Designing a minibinder against YlqD

The target is the YlqD protein from Bacillaceae: MKIIVTYEVKQILTEESRASYLEKWQKEYDSLLQEKEHLQFEMKRLQKKRPSDQKWIADQFDKELKTRAEQMSFLDFKMDQLDQLSIGSEIHDGEIQSVQELQIGDKWHGREQKGKIVIKDGIVESIVPDSTGKDIMI

The starting design is a 68-residue minibinder: MTREEQERAVAEGARGVRELARGNPGFDTDDAARPFEELAKGAVSAYMFVQLFSAIVLVLDEIDRAAQ

The predicted pose of the binder on its target:
């Protein structure tokens, strides 16, 4: 029987990966800003088309605008936090799933620590294997 | 857009369509409701949201014209 196990991905901060994160997050921020500007422009256009529904239109578009503003604020926070981290710090960079074979007779270790994959500048630096359901026979 | 916000937008739009359709029995409420239903499935981008909402506005315009 195949099971799915989760590995945490950690990125080691280098000057190169710091620049890469900042560039990625700045592009995401700029894209959200463009979306906000588009939403604001189209809201005004539709409000002019239907003046009697002006408030209702504003209420609907404000929800979309608020979402983008919150995402932009979170990106600002992440970029500020990144600037404060030292080179060599491990940054959580998501999770991935792996498939493991589980068979009758395998040892069951319960919910021990998840696996961890450490990445440095695009290279897998280390792997701590997931111990859930793994059989480490002596 | 959250699931709750999408559901509220559908309810508000559908209420408006049903209210206006009461005065216009020949109006195709299923076709007029389609942009609201598509919006409720979730817009994946600001562009899609604007396209769907613009279609809702056109439906409202059409309903108003039919009510004259």
């Amino acid at each position: 029987m195949k099971i799915i196990v989760t590995y945490e991905v950690k990125q080691i901060l280098t000057e190169e990966s710091r620049a890469s994160y900042l560039e990625k997050w700045q592009k995401e921020y700029d894209s959200l800003l463009q979306e906000k500007e588009h939403l604001q422009f189209e809201m005004k256009r539709l409000q002019k088309k239907r003046p009697s529904d002006q408030k209702w239109i504003a209420d609907q578009f404000d929800k979309e605008l608020k979402t983008r503003a919150e995402q932009m604020s979170f990106l600002d926070f992440k970029m500020d936090q990144l600037d404060q981290l030292s080179i060599g710090s491990e940054i959580h960079d998501g999770e991935i799933q792996s498939v493991q074979e589980l068979q009758i007779g395998d040892k069951w270790h319960g919910r021990e620590q998840k696996g961890k994959i450490v990445i440095k500048d695009g290279i897998v630096e280390s792997i701590v294997p997931d111990s859930t359901g793994k059989d480490i026979m002596i | 857009m959250t699931r709750e916000e999408q559901e509220r937008a559908v309810a508000e739009g559908a209420r408006g369509v049903r209210e206006l359709a009461r005065g216009n029995p020949g109006f195709d409420t299923d076709d007029a409701a389609r942009p609201f239903e598509e919006l409720a499935k979730g817009a994946v981008s600001a562009y899609m949201f604007v396209q769907l909402f613009s279609a809702i506005v056109l439906v409202l315009d059409e309903i108003d014209r039919a009510a004259q």

Every structure and every effect on binding described here comes from computational prediction, not from measurement.

1. The binder is altered by E5R/A46F, and its predicted grip on the target loosens greatly. Binder Glu5, on helix 1, has no lasting target contact, while Ala46, on helix 3, rests against target Glu35 and Leu39. The mutant cannot be placed reliably, perhaps because a phenyl ring does not fit where a methyl group sat. The parent, meaning the best design so far, remains the starting sequence.

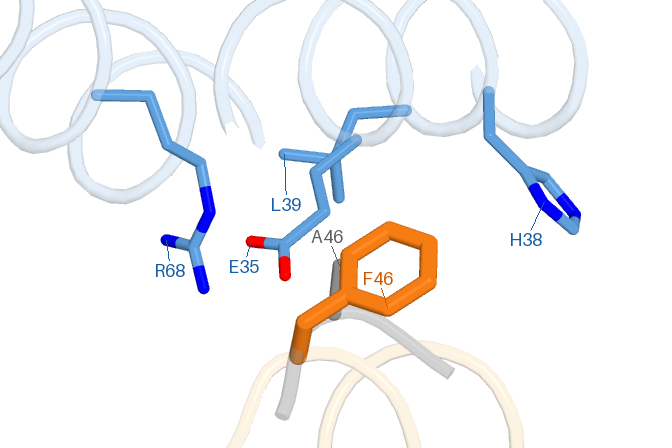
A46F is shown near target Glu35, His38, Leu39 and Arg68, with the old side chain gray, the new one orange and target residues blue. These views use one predicted model apiece and draw its polar contacts as dashes; the text follows the consensus of the predictions, so the two can differ.

2. For L60E/D64Y, the prediction is that binding is sharply down. On the parent's helix 3, Leu60 lies against target Arg50 and Trp56, and Asp64 forms a salt bridge with that arginine. No dependable complex emerges for the mutant. Giving up a hydrophobic contact and a charge pair together is a plausible cause.

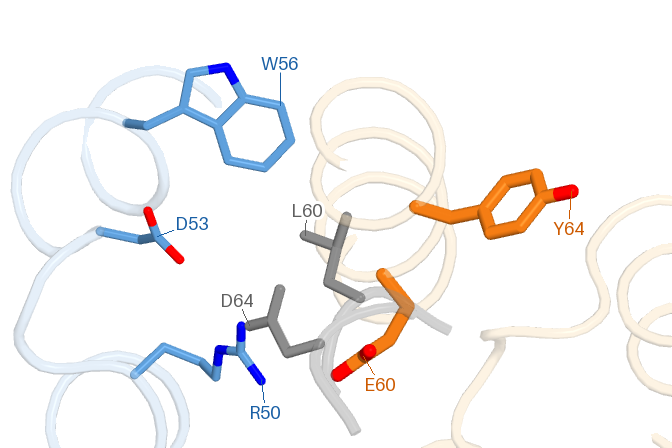
L60E/D64Y is shown with target Arg50, Asp53 and Trp56.

3. Predicted affinity following E5Q/E12Y turns out lower. Both glutamates belong to binder helix 1, and neither touches the target consistently. The mutant's position is uncertain, and the contacts do not explain the loss.

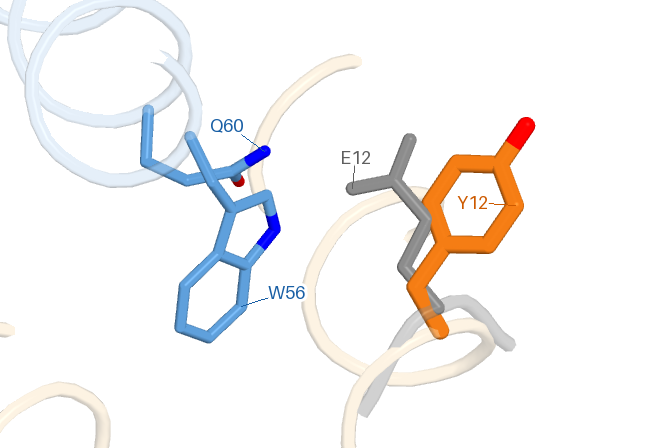
E12Y is overlaid on the parent's pose, with target Trp56 and Gln60.

4. Once Y47F/F49V is in the sequence, affinity is expected to be much lower. On binder helix 3, Tyr47 only grazes target His38, but Phe49 nestles among target Leu39, Gln60, Phe61 and Glu64. Valine probably cannot fill that space, although the mutant has no trustworthy pose and the two mutations are not separated.

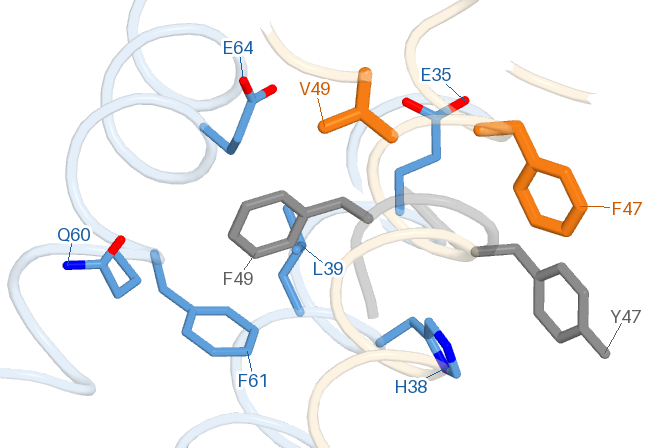
Y47F/F49V is shown with target His38, Leu39, Gln60, Phe61 and Glu64.

5. The binder bearing M1D/A9N is predicted to fall far short of the parent. Neither Met1, at the binder's amino terminus, nor Ala9, in helix 1, holds a steady target contact. The interface offers no explanation for why this design loses its defined pose.

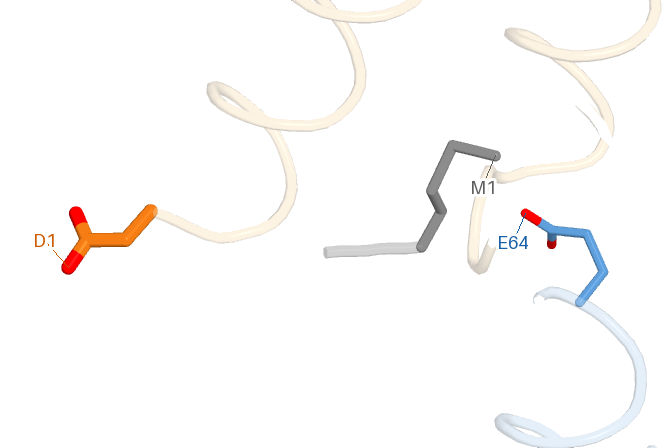
M1D is overlaid on the parent's pose, with target Glu64.

6. The binder is altered by L58V/L60F, and its modelled grip loosens. On helix 3, Leu58 brushes target Lys49, while Leu60 leans on target Arg50 and Trp56. Both replacements are hydrophobic, yet the binder no longer settles clearly, which suggests that shape matters here as well as greasiness.

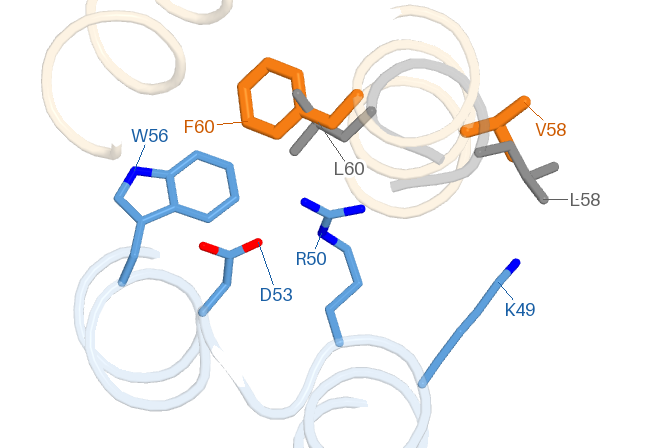
L58V/L60F is shown with target Lys49, Arg50, Asp53 and Trp56.

7. For Y47H/V50Y, computed binding is steeply down. Binder Tyr47 is marginal to the interface, whereas Val50, a turn further along helix 3, sits against target Glu42. A tyrosine ring may be too bulky there, but the mutant's placement is too doubtful to confirm crowding.

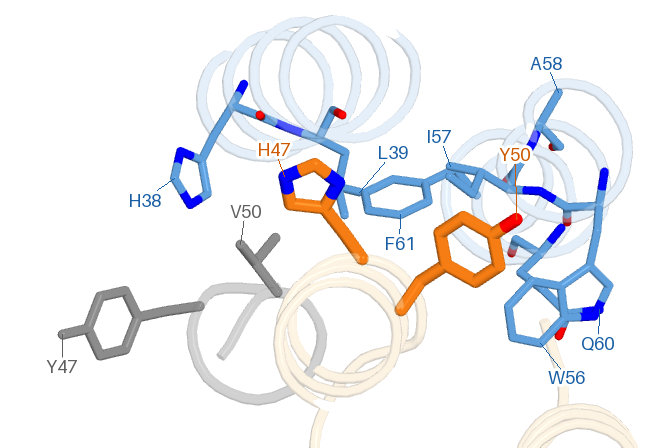
Y47H/V50Y is overlaid on the parent's pose, with target His38, Leu39, Trp56 and Phe61.

8. Predicted affinity following V57L turns out lower. Binder Val57, on helix 3, fits against target Leu46 and Arg50, and with leucine no convincing bound arrangement appears. Leucine adds just one carbon and branches further from the backbone, so this single mutation suggests a closely fitted site.

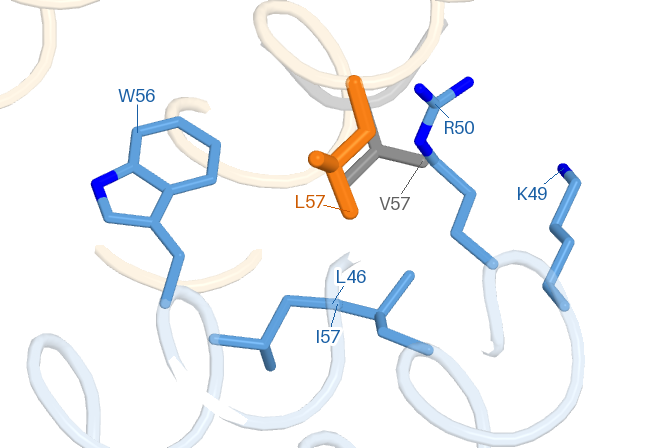
V57L is shown with target Leu46, Lys49, Arg50, Trp56 and Ile57.

9. Once F49M/D64H is in the sequence, expected affinity is far lower. The binder gives up both the ring that meets target Leu39 and Phe61 and a carboxylate paired with target Arg50. Methionine lacks the flat surface and histidine the negative charge, so either could account for the poorly defined complex.

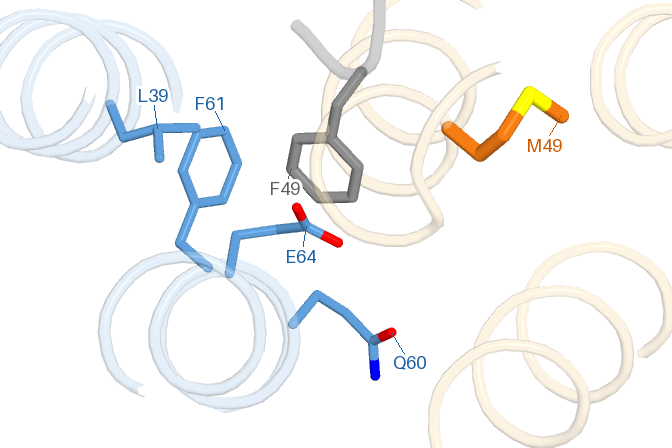
F49M is overlaid on the parent's pose, with target Leu39, Gln60, Phe61 and Glu64.

10. The binder bearing L60E/D61Q is predicted to underperform the parent badly, with no reliable pose. Binder Asp61, on helix 3, forms salt bridges with target Lys49 and Arg50, which neutral glutamine cannot do. A new acid at position 60 apparently does not compensate, and it also replaces the leucine that meets target Trp56.

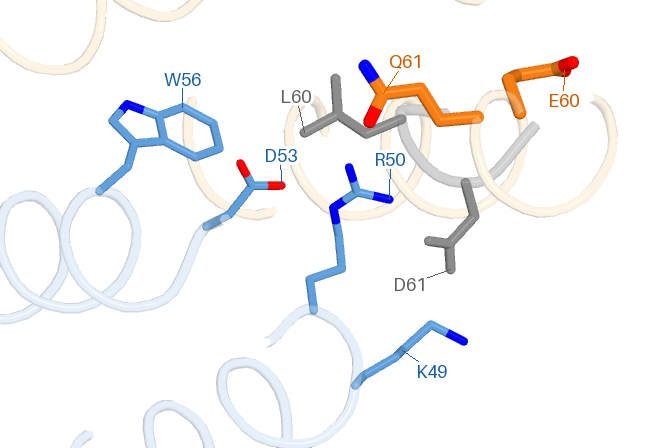
L60E/D61Q is overlaid on the parent's pose, with target Lys49, Arg50, Asp53 and Trp56.

11. The binder is altered by A46S/F49H, and its predicted grip becomes much looser. Binder Ala46 and Phe49 both cover target Leu39, and both become more polar. The new contacts are uncertain, but burying polar groups against a leucine would cost them their hydrogen bonds to water.

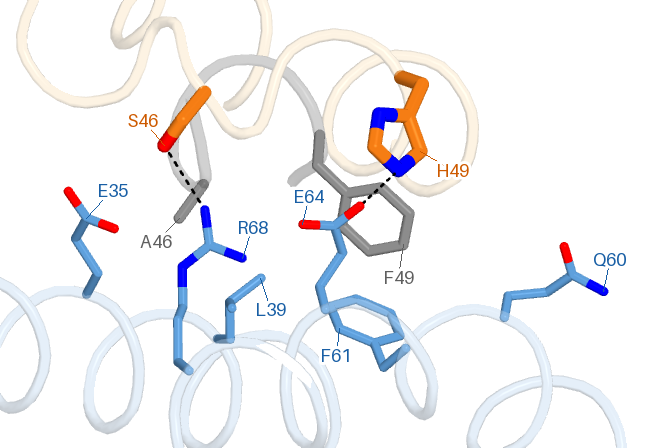
A46S/F49H is shown with target Glu35, Leu39, Phe61 and Glu64.

12. For Y47A/I56F, modelled binding is down. Binder Tyr47 and Ile56, both on helix 3, make only glancing contact with target His38 and Trp56, respectively. Such light contacts do little to explain the drop or the mutant's uncertain placement. The starting design is still the parent.

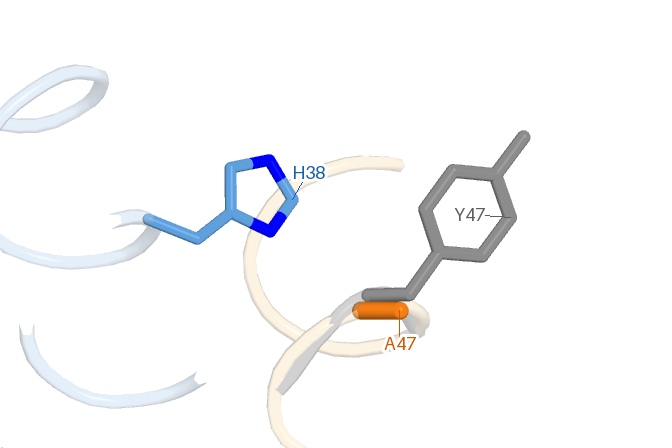
Y47A is shown with target His38.

13. Predicted affinity following A33K/V50Q turns out higher. On binder helix 2, Ala33 has no steady partner, but Lys33 forms a salt bridge with target Asp53 and lies against Trp56. Binder Gln50 keeps valine's contact with target Glu42, adds Leu39 and hydrogen bonds to the backbone of His38. Elsewhere, binder Glu37 gains packing and a hydrogen bond with target Trp56, and binder Ser54 bonds to target Glu42, while binder Phe53 and Leu60 lose touch with target Ile57 and Trp56, respectively. Recruiting a second helix may help, though neither mutation can be credited alone. This design becomes the parent.

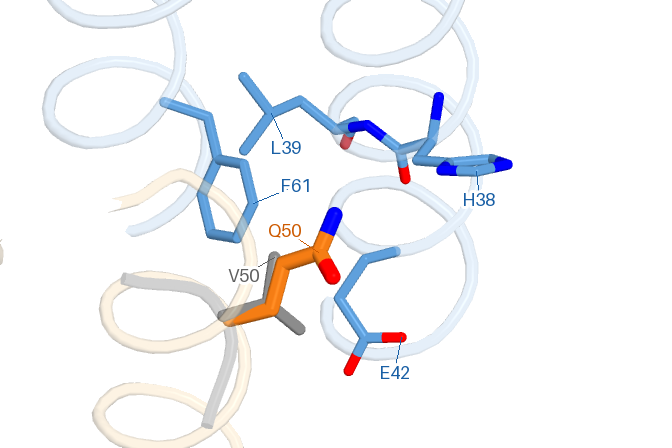
V50Q is shown with target His38, Leu39, Glu42 and Phe61.

14. Once Q50N/S54M is in the sequence, affinity is expected to be much lower. The shorter binder Asn50 retains only target Glu42. Binder Ser54 hydrogen bonds to target Glu42 and Arg45, whereas methionine merely skims Arg45 and Leu46. Losing the hydroxyl may be the main cost, and contacts gained by binder Phe53 and Asp61 do not rescue the design.

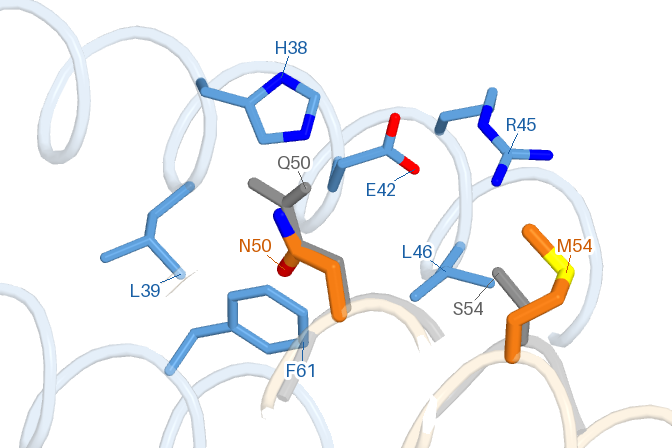
Q50N/S54M is shown with target His38, Glu42, Arg45 and Leu46.

15. The binder bearing F53M is predicted to outperform the parent. In the middle of helix 3, Met53 meets target Trp56, Gln60 and Phe61 just as phenylalanine does, and binder Glu37 loses a contact with target Gln60. The contacts thus leave the gain unexplained, although a flexible chain may fit more easily between the aromatic rings. F53M is carried forward.

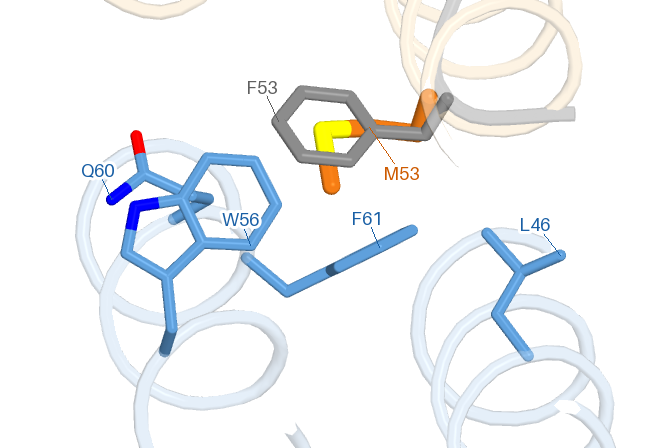
F53M is shown with target Leu46, Trp56, Gln60 and Phe61.

16. The binder is altered by E37M/L60Y, and its computed grip weakens greatly. Binder Tyr60 keeps target Arg50 and adds Trp56, but Met37 on helix 2 loses glutamate's hydrogen bond to that tryptophan and hardly reaches it. Binder Lys33 also leaves target Asp53 and Trp56 and ends up near the like-charged Arg50. The disruption along helix 2 seems to outweigh the added contact.

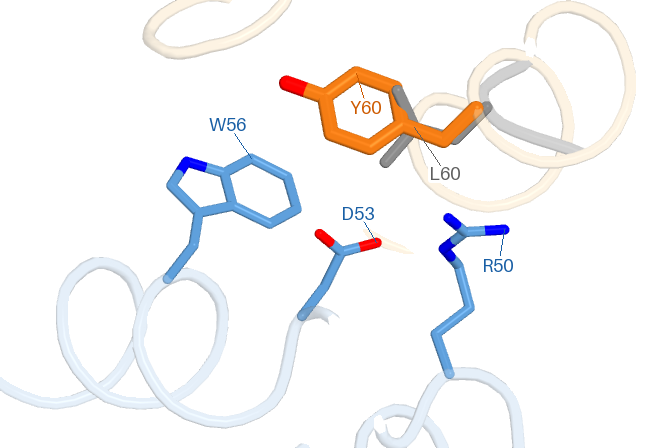
L60Y is shown with target Arg50, Asp53 and Trp56.

17. For Q50N/I56A, the prediction is that binding is up. In this parent, binder Gln50 touches target Leu39 and Glu42, and Asn50 keeps only the latter. Binder Ile56 now presses on target Trp56, which Ala56 scarcely reaches. Reduced contact does not explain an improvement, though alanine may relieve crowding. Both mutations are kept, and the tolerance of Asn50 here points to S54M as the likelier problem in design 14.

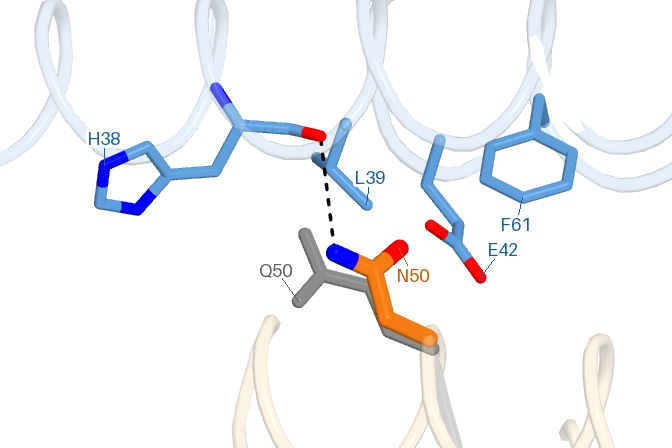
Q50N is shown with target His38, Leu39, Glu42 and Phe61.

18. Predicted affinity following N50L turns out essentially unchanged. Binder Leu50 reaches target His38, Leu39 and Phe61 as well as Glu42, and binder Phe36 gains target Trp56. However, binder Ala46 loses target Leu39, and binder Ser54 loses its hydrogen bond to target Arg45. Gains and losses may cancel, and the parent keeps Asn50.

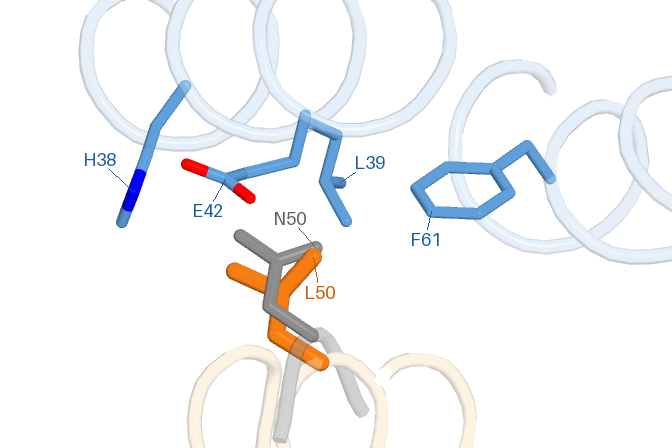
N50L is shown with target His38, Leu39, Glu42 and Phe61.

19. Once E37S/F49S is in the sequence, expected affinity is far lower. Binder Ser37 hydrogen bonds to target Trp56 and Gln60, though without glutamate's packing. Binder Ser49 abandons target Leu39, Gln60 and Phe61 and only grazes Glu64, while binder Ala46 loses target Glu35. Removing the ring is probably the larger cost, despite new contacts from binder Phe36 and Met53. Neither mutation is kept.

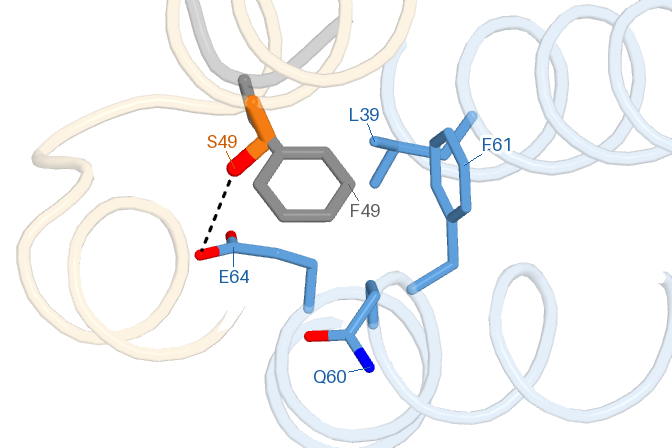
F49S is shown with target Leu39, Gln60, Phe61 and Glu64.

The best overall is design 17, which carries A33K/V50N/F53M/I56A and is predicted to bind far better than the start: MTREEQERAVAEGARGVRELARGNPGFDTDDAKRPFEELAKGAVSAYMFNQLMSAAVLVLDEIDRAAQ

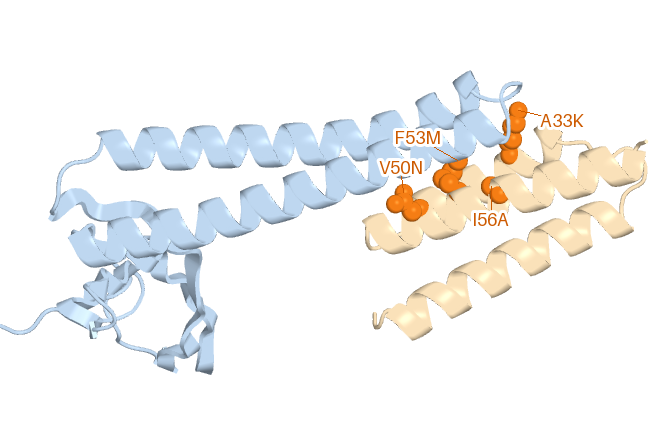
The final complex is shown with the target pale blue, the binder pale orange and the side chains that differ from the start as orange spheres.

Against this target, the predictions favor a binder whose helix 3 supplies closely fitted hydrophobic side chains: a small Ala46, an aromatic Phe49 against target Leu39 and Phe61, a flexible Met53 beside target Trp56, a compact Val57 and an aliphatic Leu60. Polar contacts complete that face, with binder Ser54 bonding to target Arg45, and binder Asp61 and Asp64 pairing with target Arg50. From helix 2, the favored Lys33 and Glu37 engage target Asp53 and Trp56. Binder position 50 accepts asparagine or leucine about equally, and position 56 can be small.

The predictions disfavor leucine at binder position 57. They also argue against replacing Phe49 or Ser54, neutralizing the binder's interface acids, or placing aromatic rings at positions 46, 50 or 60, although those lessons come from paired mutations. Overall, they appear to reward fit and matched charges more than additional contacts.